Redesigning a Nanobody Against a Bacterial Amidase

A tryptophan lies on a loop of our target, offering its broad aromatic face amid acidic, basic and polar neighbours. The target is an N-acetylmuramoyl-L-alanine amidase from a candidate division TA06 bacterium, and the binder is a 124-residue nanobody. Every structure and binding outcome here comes from computation, with no experiment behind it.

Target sequence: MKTKWIKSPNCDERECECISMIVIHYTALSLSETIKRFKDKNSEASAHYIIDRDGSITQMVKDEKKAWHAGESEFEGKSHVNGFSIGIELVNWGPLRKKGGRFYTWKNDWSEPYDGETPVISKDGCWQPFSEEQYESLVQLMKTLLRRYPSITRERIKGHCDLCVPRGRKIDPGDAFDWGKVLGAVFT

Starting nanobody: QVQLVESGGGLVQPGGSLRLSCAASGFTVSDYDMGWFRQDPGKEREFVAALTPFEGRTAYADSVKGRFTISRDNAKNTLYLQMNNPKPEDTAVYYCARLSDSYLRSTGRRFDYWGQGTQVTVSS

Predicted complex (target, then binder):
Amino acid sequence: MKTKWIKSPNCDERECECISMIVIHYTALSLSETIKRFKDKNSEASAHYIIDRDGSITQMVKDEKKAWHAGESEFEGKSHVNGFSIGIELVNWGPLRKKGGRFYTWKNDWSEPYDGETPVISKDGCWQPFSEEQYESLVQLMKTLLRRYPSITRERIKGHCDLCVPRGRKIDPGDAFDWGKVLGAVFT
Amino acid sequence: QVQLVESGGGLVQPGGSLRLSCAASGFTVSDYDMGWFRQDPGKEREFVAALTPFEGRTAYADSVKGRFTISRDNAKNTLYLQMNNPKPEDTAVYYCARLSDSYLRSTGRRFDYWGQGTQVTVSS
């Protein structure tokens, strides 16, 4: 597994040394925009890993350090998920809007045309799909992390939407993310 | 320097409407999780509404859902709370916040940034 290292200043020491959770996000930004944001001290945001559309992995925070990705969060009665988790960002627009037979990203007040892959349609909206290369890289990364951190169980691999406070505040990784595919591949 | 300045508070009759504004400086509002909170004296701050960065998904406390609307104007770098059909229970100091993905361990303080608040009083 080949990773590129680009240091983020937006990290600090973990208060708990036990890494026990993986949190999946989408970026709503390109890879370059995400890197720029996570390098900017003023953003006060980061993640451990970013996976681009071609499956390339950029690491920005060392696993043993706390990345700033989960915000106000809770899982099984324990707050501040950053302290015991690995944050993985998938380059993806997230939701799209359909207008006049075309799809649009959030950019420029939902007026930037989307010209990517056929959107995934759910009852909750339209979504950019994740690429096969992203799924392959994510599975490989997760298998490596599970070997390194055996406290990470299947039930502790969650989306940001599953742990944000209040629930509903965040929606990532969204309805296009195929949990069955990923968890099936990691745990077989 | 991050700064948030609320305005638009005051006295409103039940069933009326009021719009709160939060002028932001030192950052781009659409790049951050933003929220409105409120506080009665002697109580903890209560969540009212939130807006995600970029795609702008909204969330509301059950007590205000269907009556209050959070929005932003990116050209003015301003967050809004439209308060329709307010009730006496909505009387509080309302705070605008930039919500952080981080937690500042050394002081126990989160990286959240808060305005000074604006009083809303719903007459009984």

Numbering runs sequentially along each chain and follows no antibody scheme. The nanobody's CDR1 meets target R37, N42, R169 and K170, CDR2 covers a largely nonpolar patch, and CDR3 lies across target E44 and that tryptophan, W68. Each round mutates the parent sequence, the best design so far, and is compared with it.

What does P53→H/S100→G do in round 1? The binder's P53 in CDR2 only grazes target K170, and its S100 in CDR3 brushes target E44 and G71.

Prediction: The pair is expected to hurt badly, and no reliable binding pose emerges. Removing a proline and adding a glycine both free the backbone, so loop shape may suffer, though neither mutation can be blamed alone.

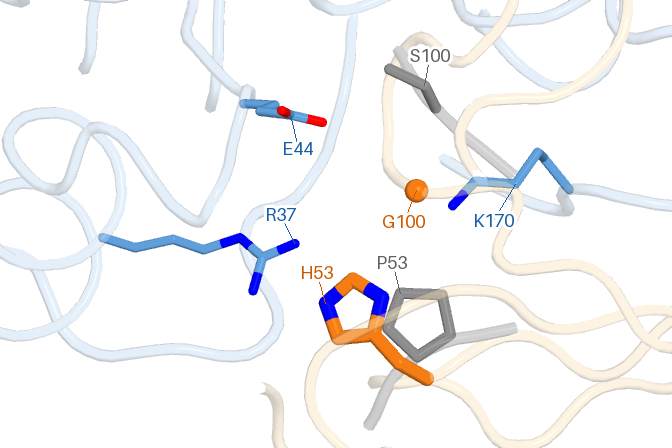
S100→G/P53→H overlaid on the parent's pose, with old side chains gray, new ones orange, and target R37, E44 and K170 blue. These views use one predicted model apiece and draw its polar contacts as dashes; only those that persist from model to model count as bonds in the text.

How does F54→E fare in round 2? This CDR2 phenylalanine rests against target A28, L29, R37 and W106.

Prediction: It is predicted to be very harmful, leaving the nanobody's placement uncertain. Despite the nearby arginine, this mostly nonpolar patch probably suits a ring far better than a carboxylate, which is costly to pull out of water.

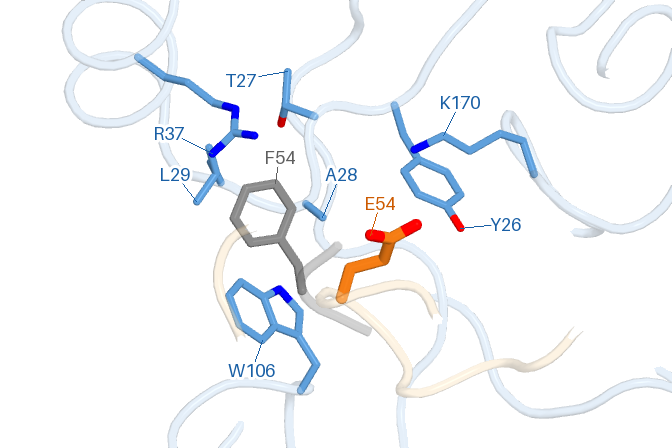
F54→E among target A28, L29, R37 and W106.

What about S100→D/R105→F in round 3? In CDR3, S100 lightly meets target E44 and G71, while R105 lies against target E15.

Prediction: Severe harm is expected, with no dependable pose to inspect. Both mutations make the loop more negative near target glutamates, so repulsion is a plausible cause.

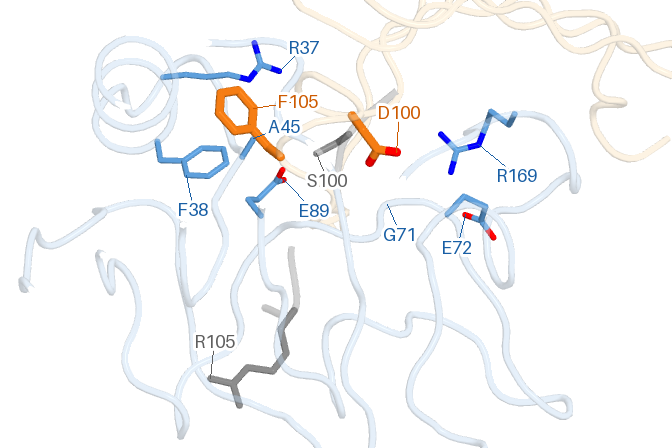
R105→F/S100→D overlaid on the parent's pose, with target residues including R37, G71 and E72.

Does one extra methylene matter in round 4, with D31→E? The binder's D31 in CDR1 hydrogen-bonds through its backbone to target R37.

Prediction: The mutation is predicted to be harmless but no improvement, and it is not kept. E31 makes the same backbone bond, which presumably depends little on side-chain length.

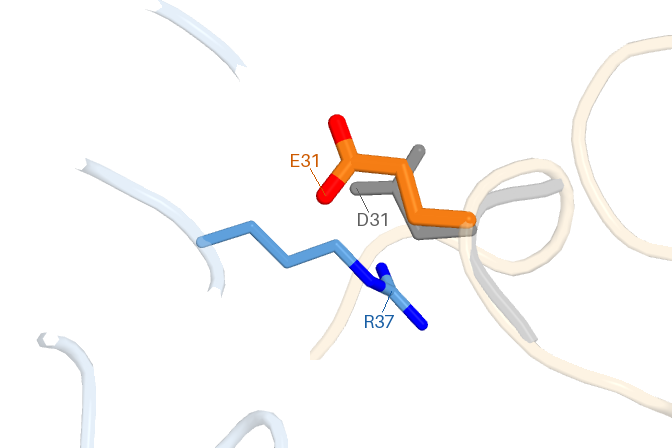
D31→E beside target R37.

Where does R57→F/F111→Y lead in round 5? The binder's R57 in CDR2 leans on target I171, and its F111 in CDR3 contacts target E44 and W68.

Prediction: This combination is expected to hurt greatly, and the complex cannot be modelled with confidence. A rigid ring at 57 or an added hydroxyl at 111 might fit poorly, but the two effects cannot be separated.

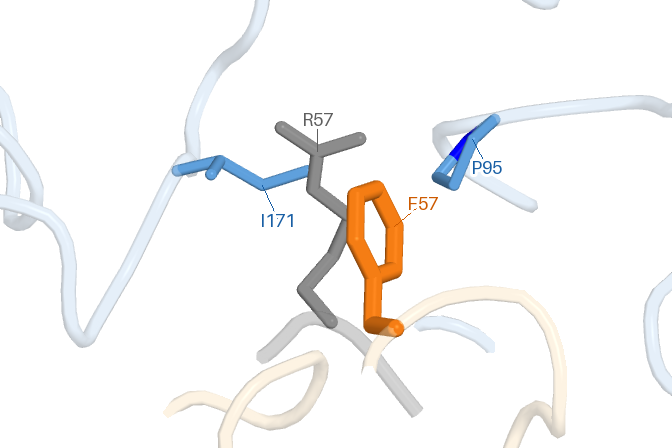
R57→F with target P95 and I171.

What follows from R57→I/R98→H/S102→M in round 6? The binder's R57 touches target I171. In CDR3, R98 forms a salt bridge with target E44 and hydrogen-bonds to the target's N42 backbone, while S102 touches target W68.

Prediction: Together they are predicted to be very harmful. I57 still reaches target I171, but H98 and M102 make no lasting contact. Elsewhere, binder R110 loses its salt bridge to target E72, and binder R105 gains one to target E44. The shorter, mostly neutral histidine probably cannot do the arginine's job, although it is not tested alone.

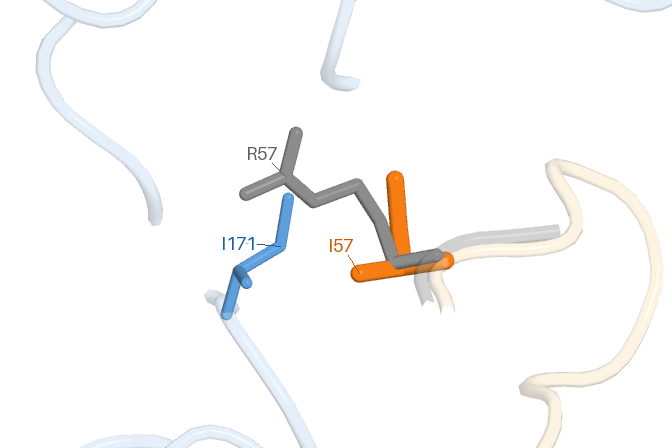
R57→I next to target I171.

What would you expect of E55→L in round 7? This CDR2 glutamate hydrogen-bonds to target Y26 and lies against that ring and target P95 and W110.

Prediction: Leucine is expected to hurt a great deal, and no trustworthy pose remains. Its branched tip may sit awkwardly here in this parent sequence, but without new contacts to examine, the cause stays open.

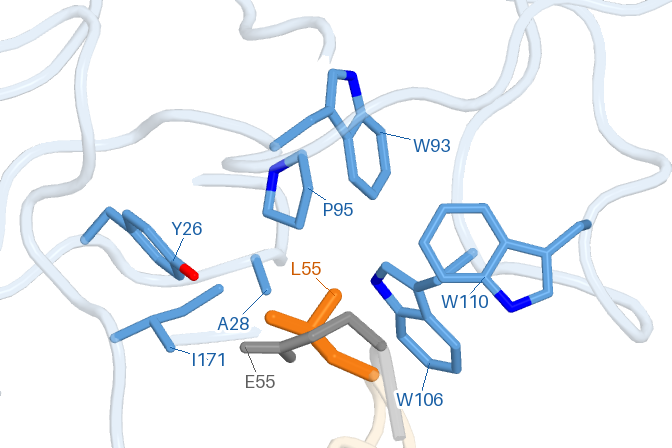
E55→L amid target Y26, P95, W106 and W110.

How does the interface respond to S100→F in round 8? The binder's serine makes only glancing contact with target E44 and G71.

Prediction: The mutation is predicted to be harmful. F100 merely skims target G71 and E72, and neighbouring binder D101 loses its packing against target W68. The bulky ring seems to disturb the loop while gaining little itself.

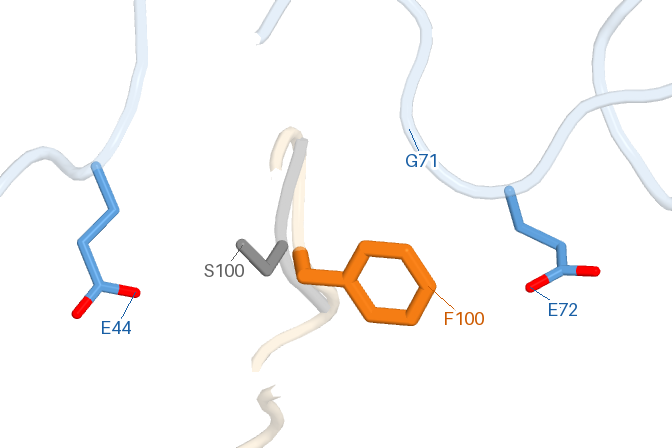
S100→F near target E44, G71 and E72.

What happens with F54→I/D101→K in round 9? The binder's F54 covers target A28, L29, R37 and W106. Its D101 in CDR3 sits against target W68 and H69 and makes a backbone hydrogen bond to target N82.

Prediction: These mutations are expected to hurt severely, yielding no convincing pose. Losing the flat ring, reversing the charge with a longer side chain, or both could be responsible.

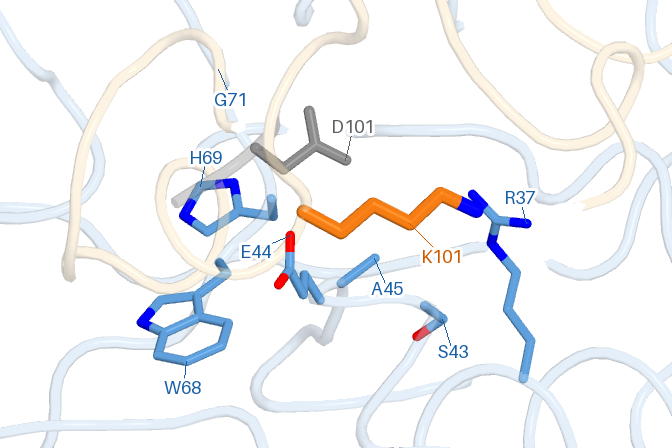
D101→K overlaid on the parent's pose, near target E44, W68 and H69.

And D101→N alone, in round 10? An amide of similar size replaces the carboxylate lying against target W68 and H69.

Prediction: This is expected to help, and it enters the parent sequence. N101 keeps the contact with target W68 and the bond to target N82, and adds a backbone-to-backbone hydrogen bond with target G71. Binder Y103 also gains contact with target G71 and E72. A neutral residue may settle more easily into this acid-flanked spot, letting the backbones meet.

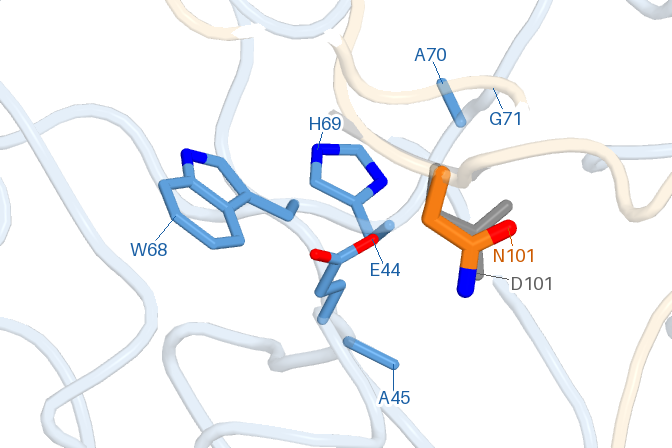
D101→N with target E44, W68, H69 and G71.

What do Y32→W/F111→W bring in round 11? The binder's Y32 in CDR1 touches target N42 and S43 and hydrogen-bonds to the N42 backbone. Its F111 now only grazes target E44.

Prediction: The pair is predicted to be very harmful. W32 contacts target S43 and E44, W111 finds no steady partner, and the nanobody shifts. Some new contacts form, but binder F47, A50 and N101 come away from target P166, R169 and W68, respectively. The larger rings probably do not fit the earlier arrangement.

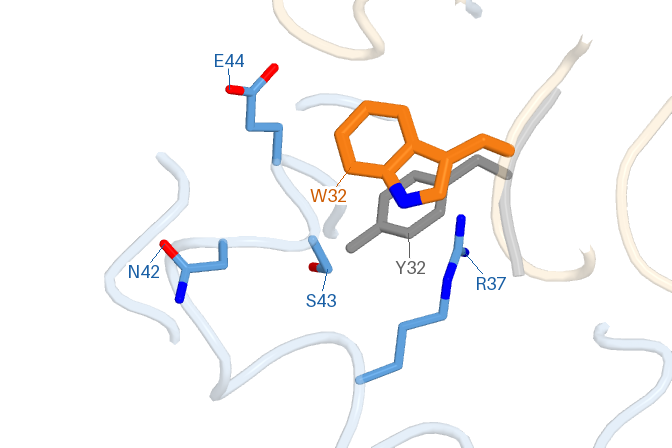
Y32→W beside target R37, N42, S43 and E44.

How about P53→G/Y113→L in round 12? The binder's P53 brushes target R37 and K170, while Y113 in CDR3 both rests on target E44 and hydrogen-bonds to it.

Prediction: The change is expected to hurt heavily, and no pose can be assigned reliably. Leucine lacks tyrosine's hydroxyl, and glycine may loosen CDR2. Either could account for the loss.

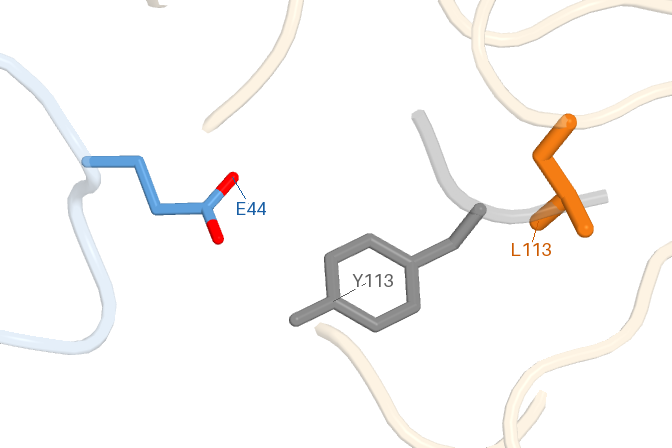
Y113→L with target E44.

What is the effect of F54→G/L104→I in round 13? The binder's F54 still lies on target A28, L29, R37 and W106, and its L104 in CDR3 touches target E15.

Prediction: Great harm is predicted, again without a credible pose. Stripping the ring from its patch is the likelier cause, given the other replacements at 54, though the isoleucine may contribute.

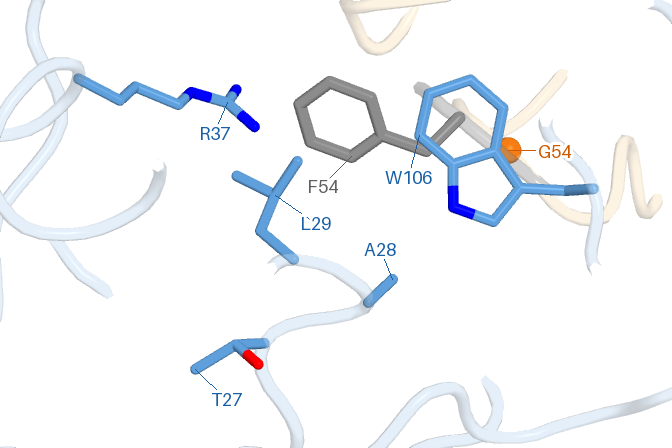
F54→G among target A28, L29, R37 and W106.

Which way does S102→M/Y103→D go in round 14? In CDR3, S102 now hydrogen-bonds to target W68 as well as touching it, and Y103 spans target G71, E72 and H80.

Prediction: The pair is predicted to be helpful, and both mutations are carried forward. M102 lies against target E44 and W68, while D103 retains only target H80. These contacts do not clearly explain the gain. Methionine made no lasting contact in round 6, so its fit appears to depend on its neighbours.

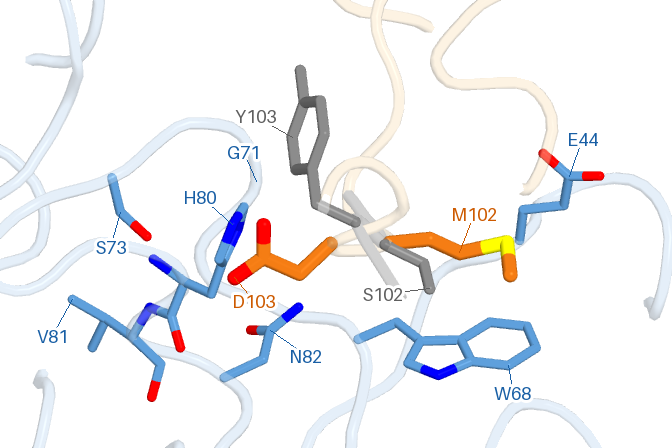
Y103→D/S102→M with target E44, W68, H80 and N82.

What comes of L99→Y/M102→N/D112→F in round 15? All lie in CDR3, where L99 scarcely reaches target R169, M102 contacts target E44 and W68, and D112 has no regular partner on the target.

Prediction: The trio is expected to help, giving a new parent sequence. Y99 settles against target R169, F112 meets target E72, and N102 stays on target W68. Binder S100 also gains a hydrogen bond to target E44. Aromatic rings often pair well with arginine, and removing an acid near target E72 may ease repulsion, but the credit belongs to the set.

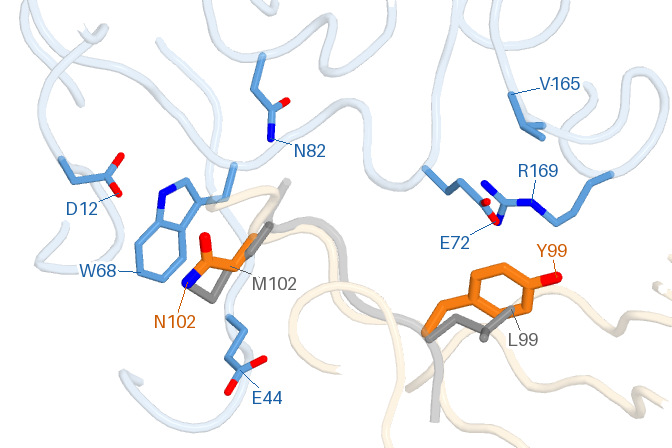
M102→N/L99→Y with target E44, W68, E72 and R169.

How do you judge D31→E/Y32→F/R105→K in round 16? The backbone of binder D31 bonds to target R37, Y32 bonds to the target's N42 backbone and touches target S43, and R105 now forms a salt bridge with target E15.

Prediction: The set is predicted to be harmless, with no real gain, so the parent sequence stands. E31 keeps the backbone bond, and F32 stays on target S43 but loses its hydrogen bond. K105 pairs with target E17 instead and touches target H80. Gains and losses may simply balance.

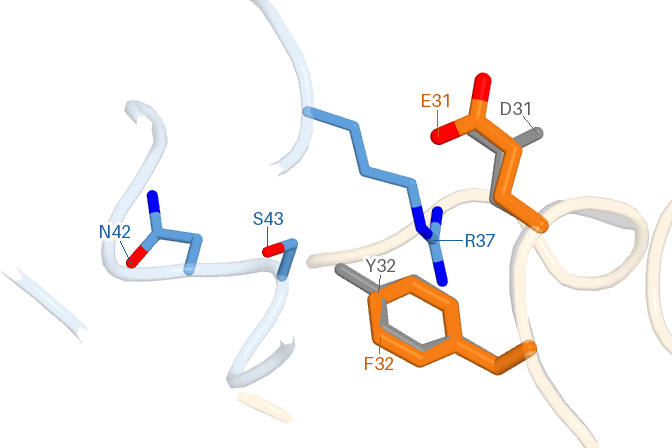
Y32→F/D31→E near target R37, N42 and S43.

What does E55→V do in round 17? The binder's glutamate still hydrogen-bonds to target Y26 and contacts target Y26, P95 and W110.

Prediction: Valine is expected neither to help nor to hurt, and it is not adopted. V55 gives up target Y26 but nestles against target P95, W106 and W110, so nonpolar packing may repay the lost bond. Leucine fared far worse in round 7, which could reflect either its shape or its different parent sequence.

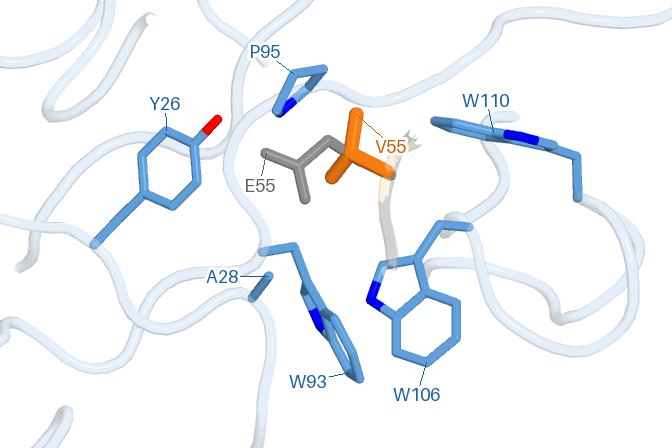
E55→V amid target Y26, P95, W106 and W110.

The best design overall comes from round 15. It carries L99→Y/D101→N/S102→N/Y103→D/D112→F, all in CDR3, and is predicted to bind far better than the start, with a confidently modelled interface.

Final nanobody: QVQLVESGGGLVQPGGSLRLSCAASGFTVSDYDMGWFRQDPGKEREFVAALTPFEGRTAYADSVKGRFTISRDNAKNTLYLQMNNPKPEDTAVYYCARYSNNDLRSTGRRFFYWGQGTQVTVSS

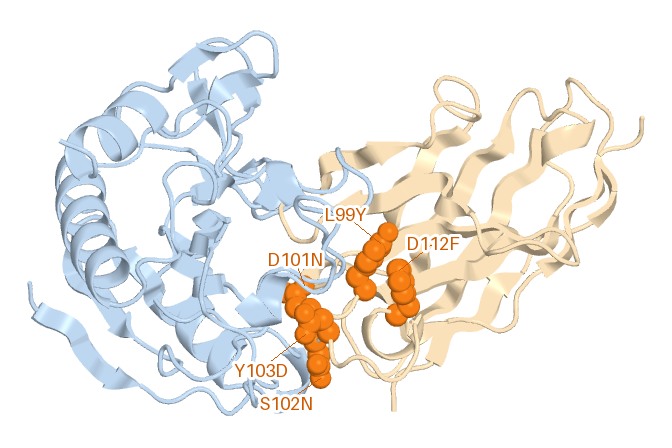
The whole final complex, with the target pale blue, the binder pale orange, and side chains that differ from the start as orange spheres.

So what does this target want from a binder? In CDR2, the predictions favor phenylalanine at 54, covering target A28, L29, R37 and W106. Position 55 can hold glutamate or, in the final design, valine. Binder D33, which is never mutated, supplies salt bridges to target R169 and K170, while position 31 works through its backbone and accepts either acid.

In CDR3, the predictions favor compact polar residues flanked by aromatic ones. Binder R98, S100 and Y113 make polar contacts with target E44, and neutral asparagines at 101 and 102 lie on target W68. In the final model, binder D103 forms a salt bridge with target K66 and hydrogen bonds with target H80 and N82. The rings at 99 and 112 meet target R169 and E72. Of the retained mutations, only D101→N is predicted to help in isolation, because the others are tested only in groups.

The predictions argue against glutamate at 54, a bulky ring at 100 and, at least in the starting design, leucine at 55. With less certainty about which mutation is responsible, they also disfavor combinations that replace binder P53, R57, R98 or Y113, put lysine at 101, or enlarge the rings at 32 and 111.